Engineer: A phenylalanine on a strand stands out at this site on the DUF448 domain-containing protein from Poribacteria bacterium. The binder is a nanobody.

Target sequence: MAAMPIRTCIGCRGKFPKKDLLRFVRDAAGSLQTDPTGKLPGRGAYVCQSQACINVTFKSQKINNHLRSNLSRQVIDSFKQELLSLVSHGNVKGV

Starting nanobody: EVQLVESGGGVVQPGGSLRLSCVASRIILELKQVAWYRQTPGNQRDWLATILTSGSAYYADSVKGRFTVSRDNAKNTVYLQMNSLRPEDTALYYCRDMRDDYWGQGTLVTVSS

Co-folded model of the target and the binder:
């Protein structure tokens, strides 16, 4: 039973091995950052490495409910674009 | 213009089976990570299944054991095999290219005696 940990994608609500998902966390400055190692402290969420799931996750401010945060639309949209850039360029390694 | 095209919907009796297909309308769109959703009137689209680029497949609890997603890379096609259909499976079924965020137009499945 050395199973890979399973996490739920916040975008599609599907269940996937952790290695197939991107983790992101609310940082101490009240913004968002990626967590490629999974070791950053704080409340986080997982999303598929796909434009569809990233778009859904950050389309509205519902992400604030999941993270128990009060992020502005500007912060959310900026982070969304950061993630879209990462998956479109194939730069996300080890995740 | 890139589109996904679902097909294989129709009317079937309870307990019956259907096989849905999802294909890209343009050869330059190579289907990699594809998900299936369904929608009933007045409700949000519900996730059903995803097949990853690796070929691994994952399912919502409501369809696990009855639905199977698969792919044929030579035909650039993803399938949803639906078995043991129930009236509550009646819905408009969509495929979605999860990498580039394209949807199909949907194919109607009606399960009715």

Numbering is sequential along each chain and follows no antibody scheme. What are the comparisons based on?

Analyst: Structures and outcomes alike are computed rather than measured, reflecting how a structure prediction model rates each variant's interface. Replacements are always in the binder, and each variant is compared with the parent sequence, the best design so far.

Engineer: Thr50 in CDR2 rests against the target's Phe16. What does Thr50 to Leu do?

Analyst: It is computed to be unfavorable, and the binder has no reliable placement. The larger side chain may fit poorly among its present neighbors.

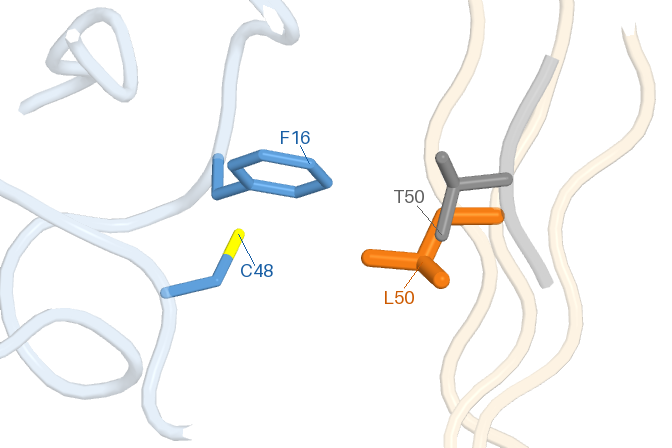
Thr50 to Leu beside target Phe16 and Cys48, with the old side chain gray, the new one orange and target residues blue. In every panel, a dashed line is a polar contact in that particular model; the discussion ignores those that don't recur across predictions.

Engineer: What about Tyr58 to Asp, Arg96 to Lys and Asp100 to Phe? Tyr58 in CDR2 covers target Phe16 and Pro17. In CDR3, Arg96 meets target Ala52 and Asp100 grazes target Gln51.

Analyst: This is a poorer predicted binder, with no dependable pose. Trading a ring for a charge beside nonpolar residues could be costly, but no replacement is isolated.

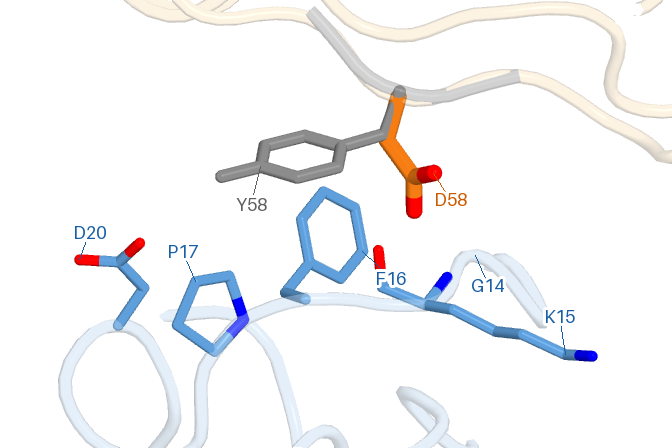
Tyr58 to Asp near target Phe16, Pro17 and Asp20, with the variant laid onto the parent's pose.

Engineer: And Arg96 to Ile alone, changing a residue that lies against target Ala52?

Analyst: That is computed to be unfavorable. The model cannot place the binder with confidence, though the result suggests that arginine's length or charge matters.

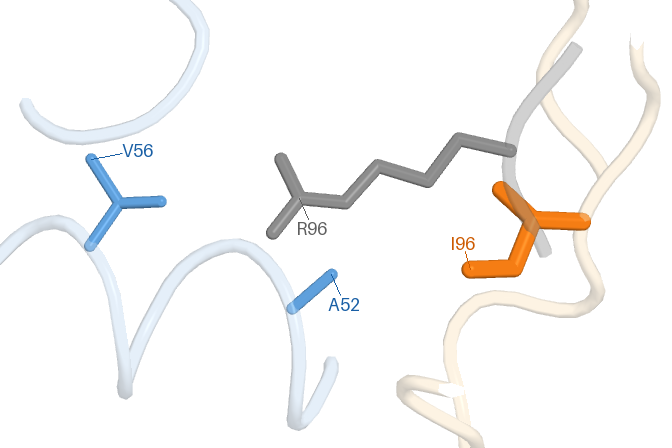
Arg96 to Ile with target Ala52 and Val56.

Engineer: Gln33 in CDR1 only brushes target Cys48 and Ser50. How does Gln33 to Met fare?

Analyst: It is a far better predicted binder and becomes the parent sequence. Met33 settles against those same residues, so a flexible, nonpolar side chain probably suits this surface better than an amide.

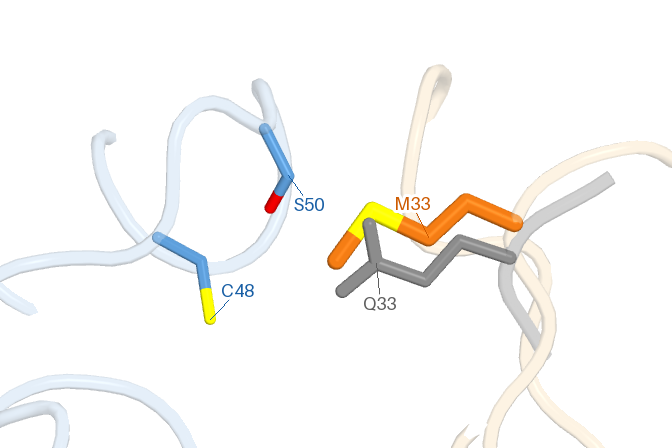
Gln33 to Met with target Cys48 and Ser50.

Engineer: Take Thr53 to Pro, Ser56 to Asn and Arg99 to Glu. The two CDR2 residues have no lasting contact, while Arg99 in CDR3 forms a backbone-to-backbone hydrogen bond with target Gln51.

Analyst: The combination is computed to be about neutral, so the parent sequence stays. The pose shifts and Pro53 meets target Val95, but Glu99 loses the backbone bond and only skims target Ala52. Binder Leu52 also leaves target Asp20, and Met98 loses its packing against target Ala52. Gains and losses may cancel.

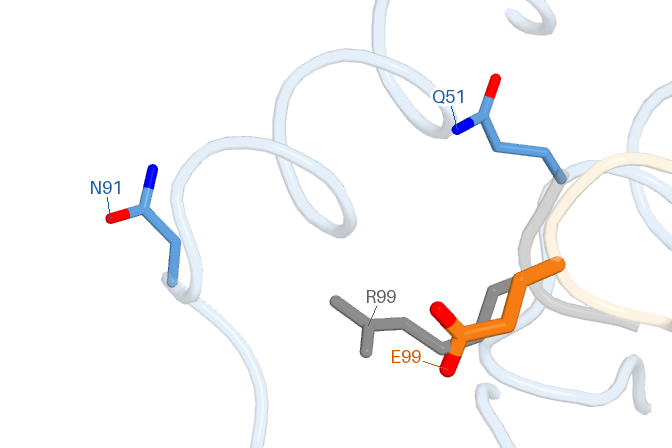
Arg99 to Glu with target Gln51 and Asn91.

Engineer: What of Leu29 to Tyr, Met98 to Trp and Asp101 to Met? Leu29 in CDR1 has no stable contact. In CDR3, Met98's backbone hydrogen-bonds to target Ser50, Gln51 and Ala52, and both Met98 and Asp101 lean on that alanine.

Analyst: The variant is a poorer predicted binder. It docks differently, with Trp98 just reaching target Asp20 and Gln49, and neither Tyr29 nor Met101 engaged. Losing the backbone bonds may contribute.

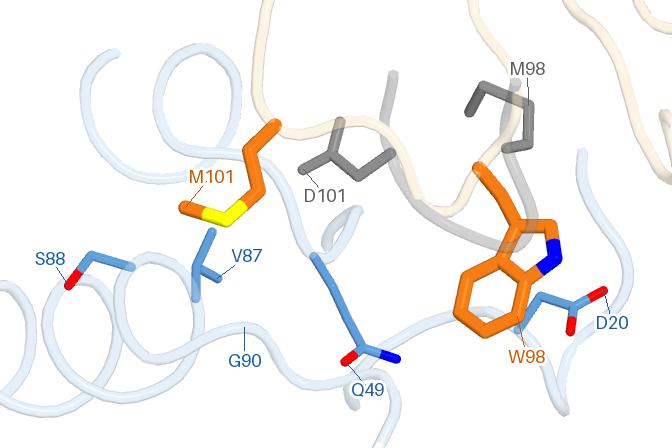
Met98 to Trp and Asp101 to Met, with target Asp20 and Gln49 and the old binder laid onto the new pose.

Engineer: Consider Leu52 to Phe, Ala57 to Thr and Arg99 to Glu. In CDR2, Leu52 lies against target Asp20 and Ala57 has no regular partner. Arg99 has its backbone bond to target Gln51.

Analyst: This is computed to be favorable, and all three enter the parent sequence. In a shifted pose, Phe52 nestles among target Phe16, Cys48 and Val95, while Thr57 stays free and Glu99 grazes target Ala52. In the framework, Tyr37 gains a hydrogen bond to the backbone of target Cys12, and Trp47 meets target Arg13. Met33 moves from target Cys48 and Ser50 to Cys53, and Met98 loses its bond to that serine. The ring bridging nonpolar residues is a plausible cause, though it is not isolated.

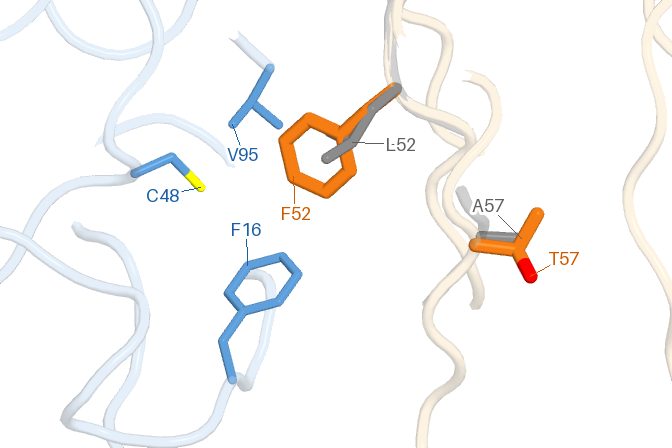
Leu52 to Phe and Ala57 to Thr, with target Phe16, Cys48 and Val95 and the old binder laid onto the new pose.

Engineer: How about Thr50 to Ser, Phe52 to Pro and Arg96 to Lys? Phe52 occupies that nonpolar cluster, Thr50 skims target Phe16, and Arg96 now lightly contacts target Gly11, Cys12 and Val56.

Analyst: The result is a far poorer predicted binder. In a different pose, binder Ser50 meets target Phe16 and hydrogen-bonds to the backbone of target Lys15, while Pro52 lies against target Pro17. These contacts apparently cannot make up for the side chains removed.

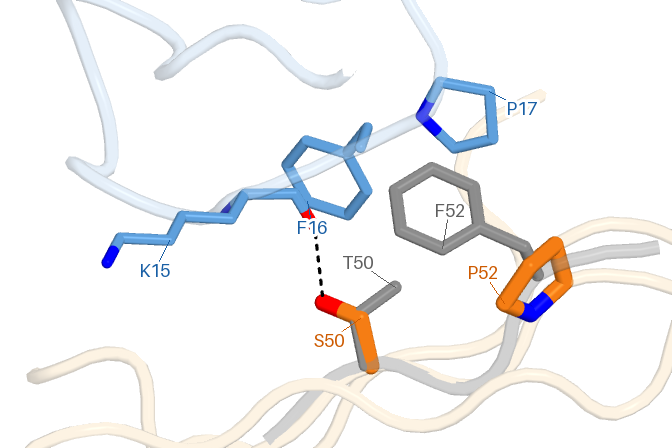
Phe52 to Pro and Thr50 to Ser, with target Lys15, Phe16 and Pro17 and the old binder laid onto the new pose.

Engineer: What happens with Tyr58 to Arg, Arg96 to Phe and Asp101 to Arg? Tyr58 covers target Phe16 and Pro17, and Arg96 has its light contacts. Asp101 touches target Val56 and forms a salt bridge with target Lys59.

Analyst: That is computed to be strongly unfavorable, and no trustworthy pose emerges. A positive charge at binder position 101 could repel the lysine, but the other replacements may matter as much.

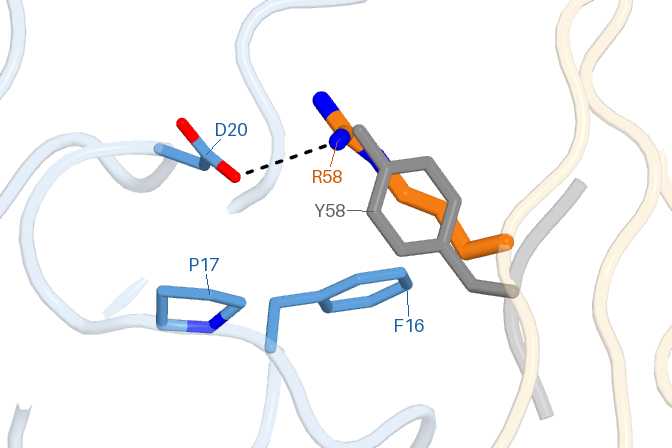
Tyr58 to Arg with target Phe16, Pro17 and Asp20.

Engineer: What does Arg96 to Ile do in this parent sequence, where the arginine only brushes target Gly11, Cys12 and Val56?

Analyst: It gives a far poorer predicted binder with no settled placement. Such faint contacts do not explain so large a loss.

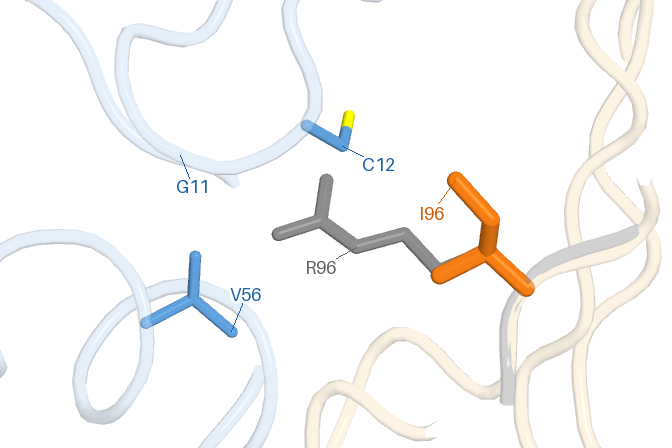
Arg96 to Ile near target Gly11, Cys12 and Val56, with the variant laid onto the parent's pose.

Engineer: And Phe52 to Leu, Glu99 to Lys and Asp101 to Thr? On the target, Phe52 meets Phe16, Cys48 and Val95, Glu99 grazes Ala52, and Asp101 engages Val56 and Lys59.

Analyst: Together they are computed to be unfavorable. The binder sits differently, with Leu52 against target Pro17, Lys99 skimming target Gln49 and Thr101 skimming target Ala52. Losing both the ring and the salt bridge is a likely reason.

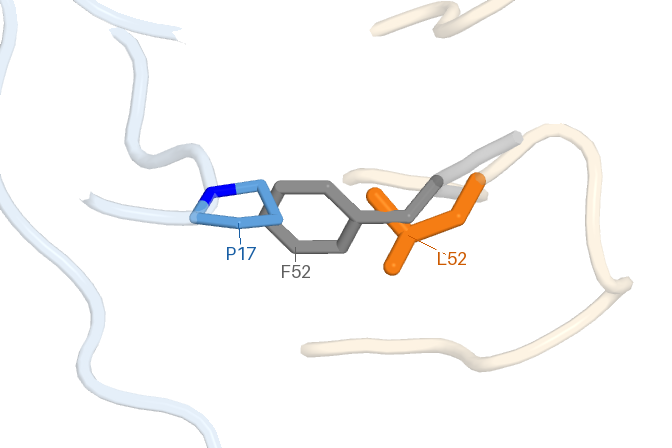
Phe52 to Leu, with target Pro17 and the old binder laid onto the new pose.

Engineer: Binder Ser56 has no persistent contact. What about Ser56 to Asn alone?

Analyst: Predicted binding is essentially unchanged, and the replacement is not kept. Asn56 finds no steady partner either, and Met33 loses its contact with target Cys53.

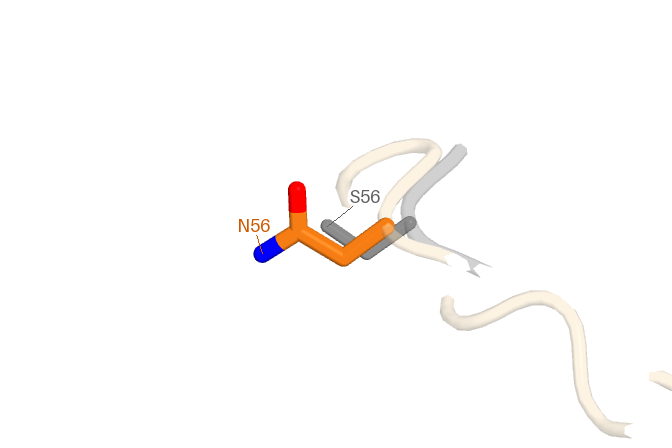
Ser56 to Asn, with no target residue close enough to be drawn.

Engineer: How does Arg96 to Tyr compare, at the edge of target Gly11, Cys12 and Val56?

Analyst: It is computed to be strongly unfavorable, leaving the pose uncertain. Neither a branched nor an aromatic side chain substitutes, so arginine's charge or flexible reach may serve a role that the contacts do not reveal.

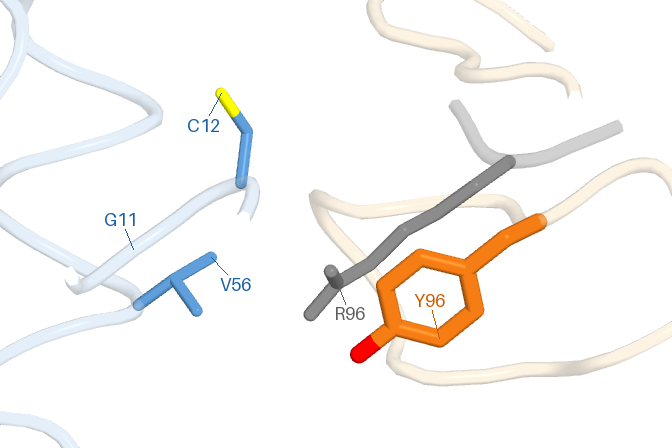
Arg96 to Tyr with target Gly11, Cys12 and Val56.

Engineer: Take Thr50 to Trp, Arg96 to Trp and Met98 to Trp. Thr50 grazes target Phe16, Arg96 has the same light contacts, and Met98 rests on target Cys12.

Analyst: This is a far poorer predicted binder that cannot be placed reliably. The large rings may crowd the interface, although losing Arg96 could be enough.

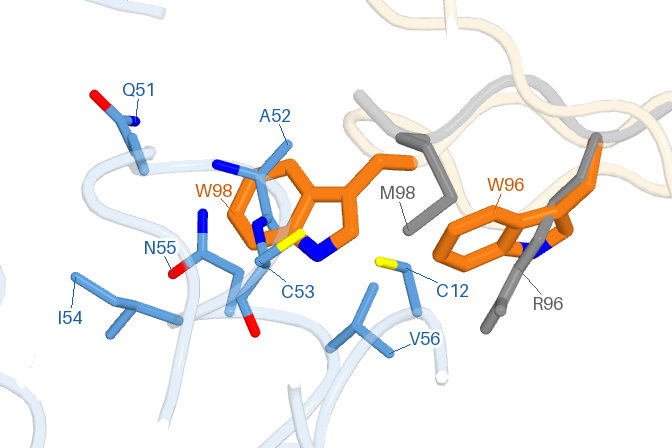
Met98 to Trp and Arg96 to Trp near target Cys12, Ala52 and Val56, with the variant laid onto the parent's pose.

Engineer: What about Phe52 to Thr, Tyr58 to Gly and Glu99 to Arg? Both rings touch target Phe16, with Phe52 also on target Cys48 and Val95 and Tyr58 on target Pro17. Glu99 skims target Ala52.

Analyst: The set is computed to be strongly unfavorable. The pose shifts, Thr52 touches target Phe16 and hydrogen-bonds to target Asp20, and Gly58 hardly reaches the strand. Arg99 regains its backbone bond to target Gln51 and Ser54 bonds to target Lys19, but Tyr37 loses target Cys12. New polar contacts seem a poor exchange for aromatic packing.

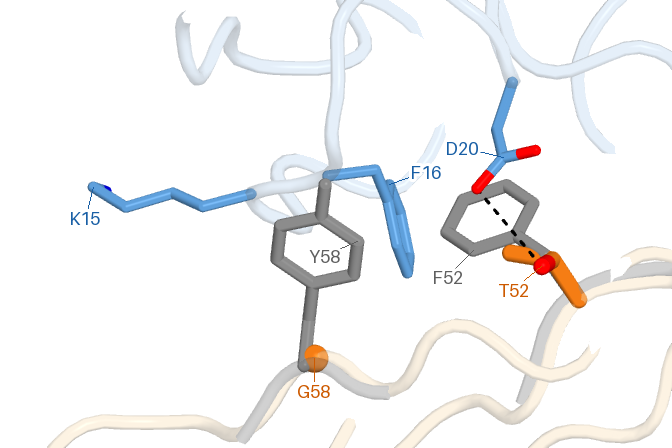
Phe52 to Thr and Tyr58 to Gly, with target Lys15, Phe16 and Asp20 and the old binder laid onto the new pose.

Engineer: What about Thr50 to Leu, Thr53 to Pro and Ser56 to Asn? Thr50 brushes target Phe16, Thr53 brushes target Val95, and Ser56 is unengaged.

Analyst: This is a better predicted binder and becomes the parent sequence. Leu50 presses against target Phe16 and Pro53 against target Val95, while Asn56 and Ser54 both hydrogen-bond to the backbone of target Gly94. Met33 moves from target Cys53 to Ala52, and Trp47 leaves target Phe16. None of these replacements helps in its earlier appearances, so they may depend on each other or on the pose that arrives with Phe52.

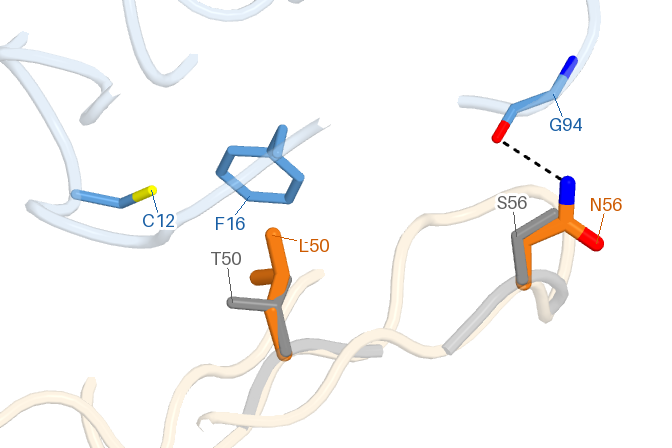
Thr50 to Leu and Ser56 to Asn with target Cys12, Phe16 and Gly94.

Engineer: Consider Phe52 to Leu, Asn56 to Ser and Glu99 to Ile. Phe52 sits in its nonpolar cluster, Asn56 bonds to target Gly94, and Glu99 grazes target Ala52.

Analyst: That is computed to be strongly unfavorable, with no convincing pose. Smaller CDR2 side chains might loosen the modelled hold on the target's C-terminal end, but their effects cannot be separated from that of Ile99.

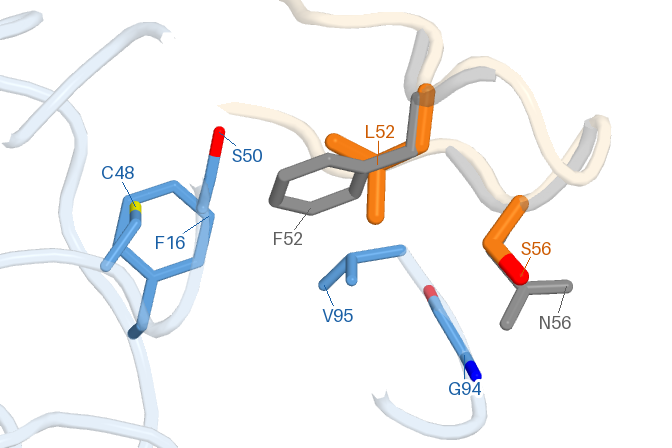
Phe52 to Leu and Asn56 to Ser near target Phe16, Cys48, Gly94 and Val95, with the variant laid onto the parent's pose.

Engineer: Leu50 and Tyr58 both contact target Phe16, and Met98 contacts target Cys12. How do Leu50 to Phe, Tyr58 to Phe and Met98 to Phe fare?

Analyst: They make a far poorer predicted binder whose placement is unresolved. Rigid rings may not fit at binder positions 50 and 98, or the tyrosine hydroxyl may matter.

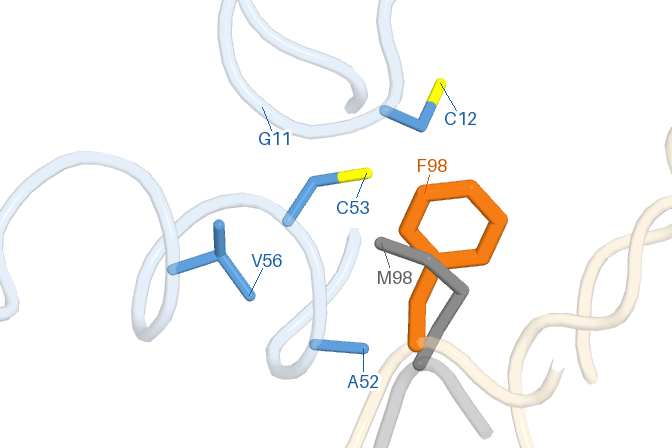
Met98 to Phe with target Cys12, Ala52, Cys53 and Val56.

Engineer: And Leu50 to Thr, Phe52 to Leu and Glu99 to Lys? Leu50 and Phe52 share target Phe16, Phe52 also reaches target Cys48 and Val95, and Glu99 skims target Ala52.

Analyst: This is computed to be strongly unfavorable. Thr50 still meets target Phe16, but Leu52 lies against target Asp20, and Lys99 only brushes target Gln51 and Ala52. Ser54 loses its bonds to target Gly94 and Val95. Gains elsewhere, including a hydrogen bond from Tyr58 to target Asp20, apparently do not offset releasing the target's tail.

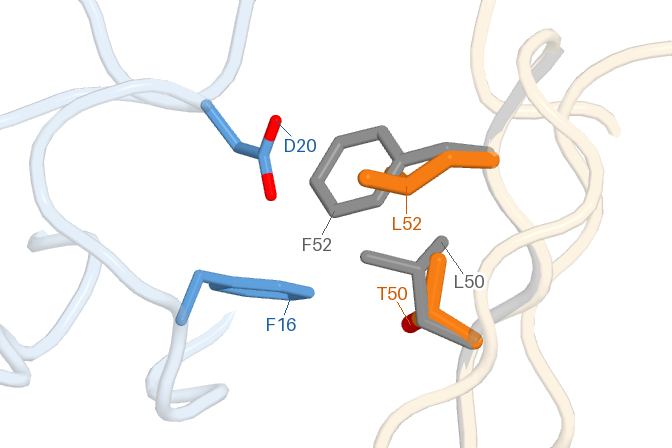
Phe52 to Leu and Leu50 to Thr, with target Phe16 and Asp20 and the old binder laid onto the new pose.

Engineer: Which design is best overall?

Analyst: The one carrying Gln33 to Met, Thr50 to Leu, Leu52 to Phe, Thr53 to Pro, Ser56 to Asn, Ala57 to Thr and Arg99 to Glu. It is a far better predicted binder than the start, with a confidently modelled interface.

Its sequence: EVQLVESGGGVVQPGGSLRLSCVASRIILELKMVAWYRQTPGNQRDWLALIFPSGNTYYADSVKGRFTVSRDNAKNTVYLQMNSLRPEDTALYYCRDMEDDYWGQGTLVTVSS

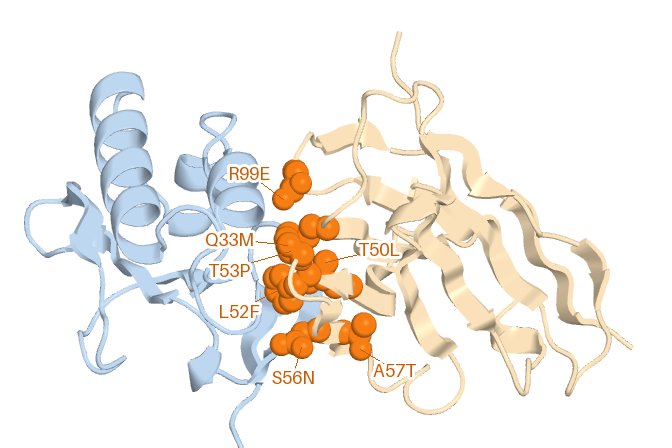
The whole final complex, with the target pale blue, the binder pale orange and side chains that differ from the start as orange spheres.

Engineer: What does this target want from a binder?

Analyst: The predictions favor nonpolar and aromatic cover for target Phe16, supplied by binder Leu50, Phe52 and Tyr58, with Phe52 extending to target Cys48 and Val95. They also favor holding the target's tail, through Pro53 packing and hydrogen bonds from Ser54 and Asn56 to its backbone. Flexible, nonpolar Met33, which ends up beside the helix at target Ala52, is the only gain traced to a single replacement.

Around these, binder Trp47 lies along the target strand from Arg13 to Lys15, Tyr37 and Met98 engage target Cys12, and acidic Asp101 pairs with target Lys59. The predictions favor keeping Arg96 despite its sparse contacts. Judging from combined replacements, they disfavor shrinking the rings at binder positions 52 and 58, putting bulky aromatics at 50 and 98, and removing the negative charge at 101.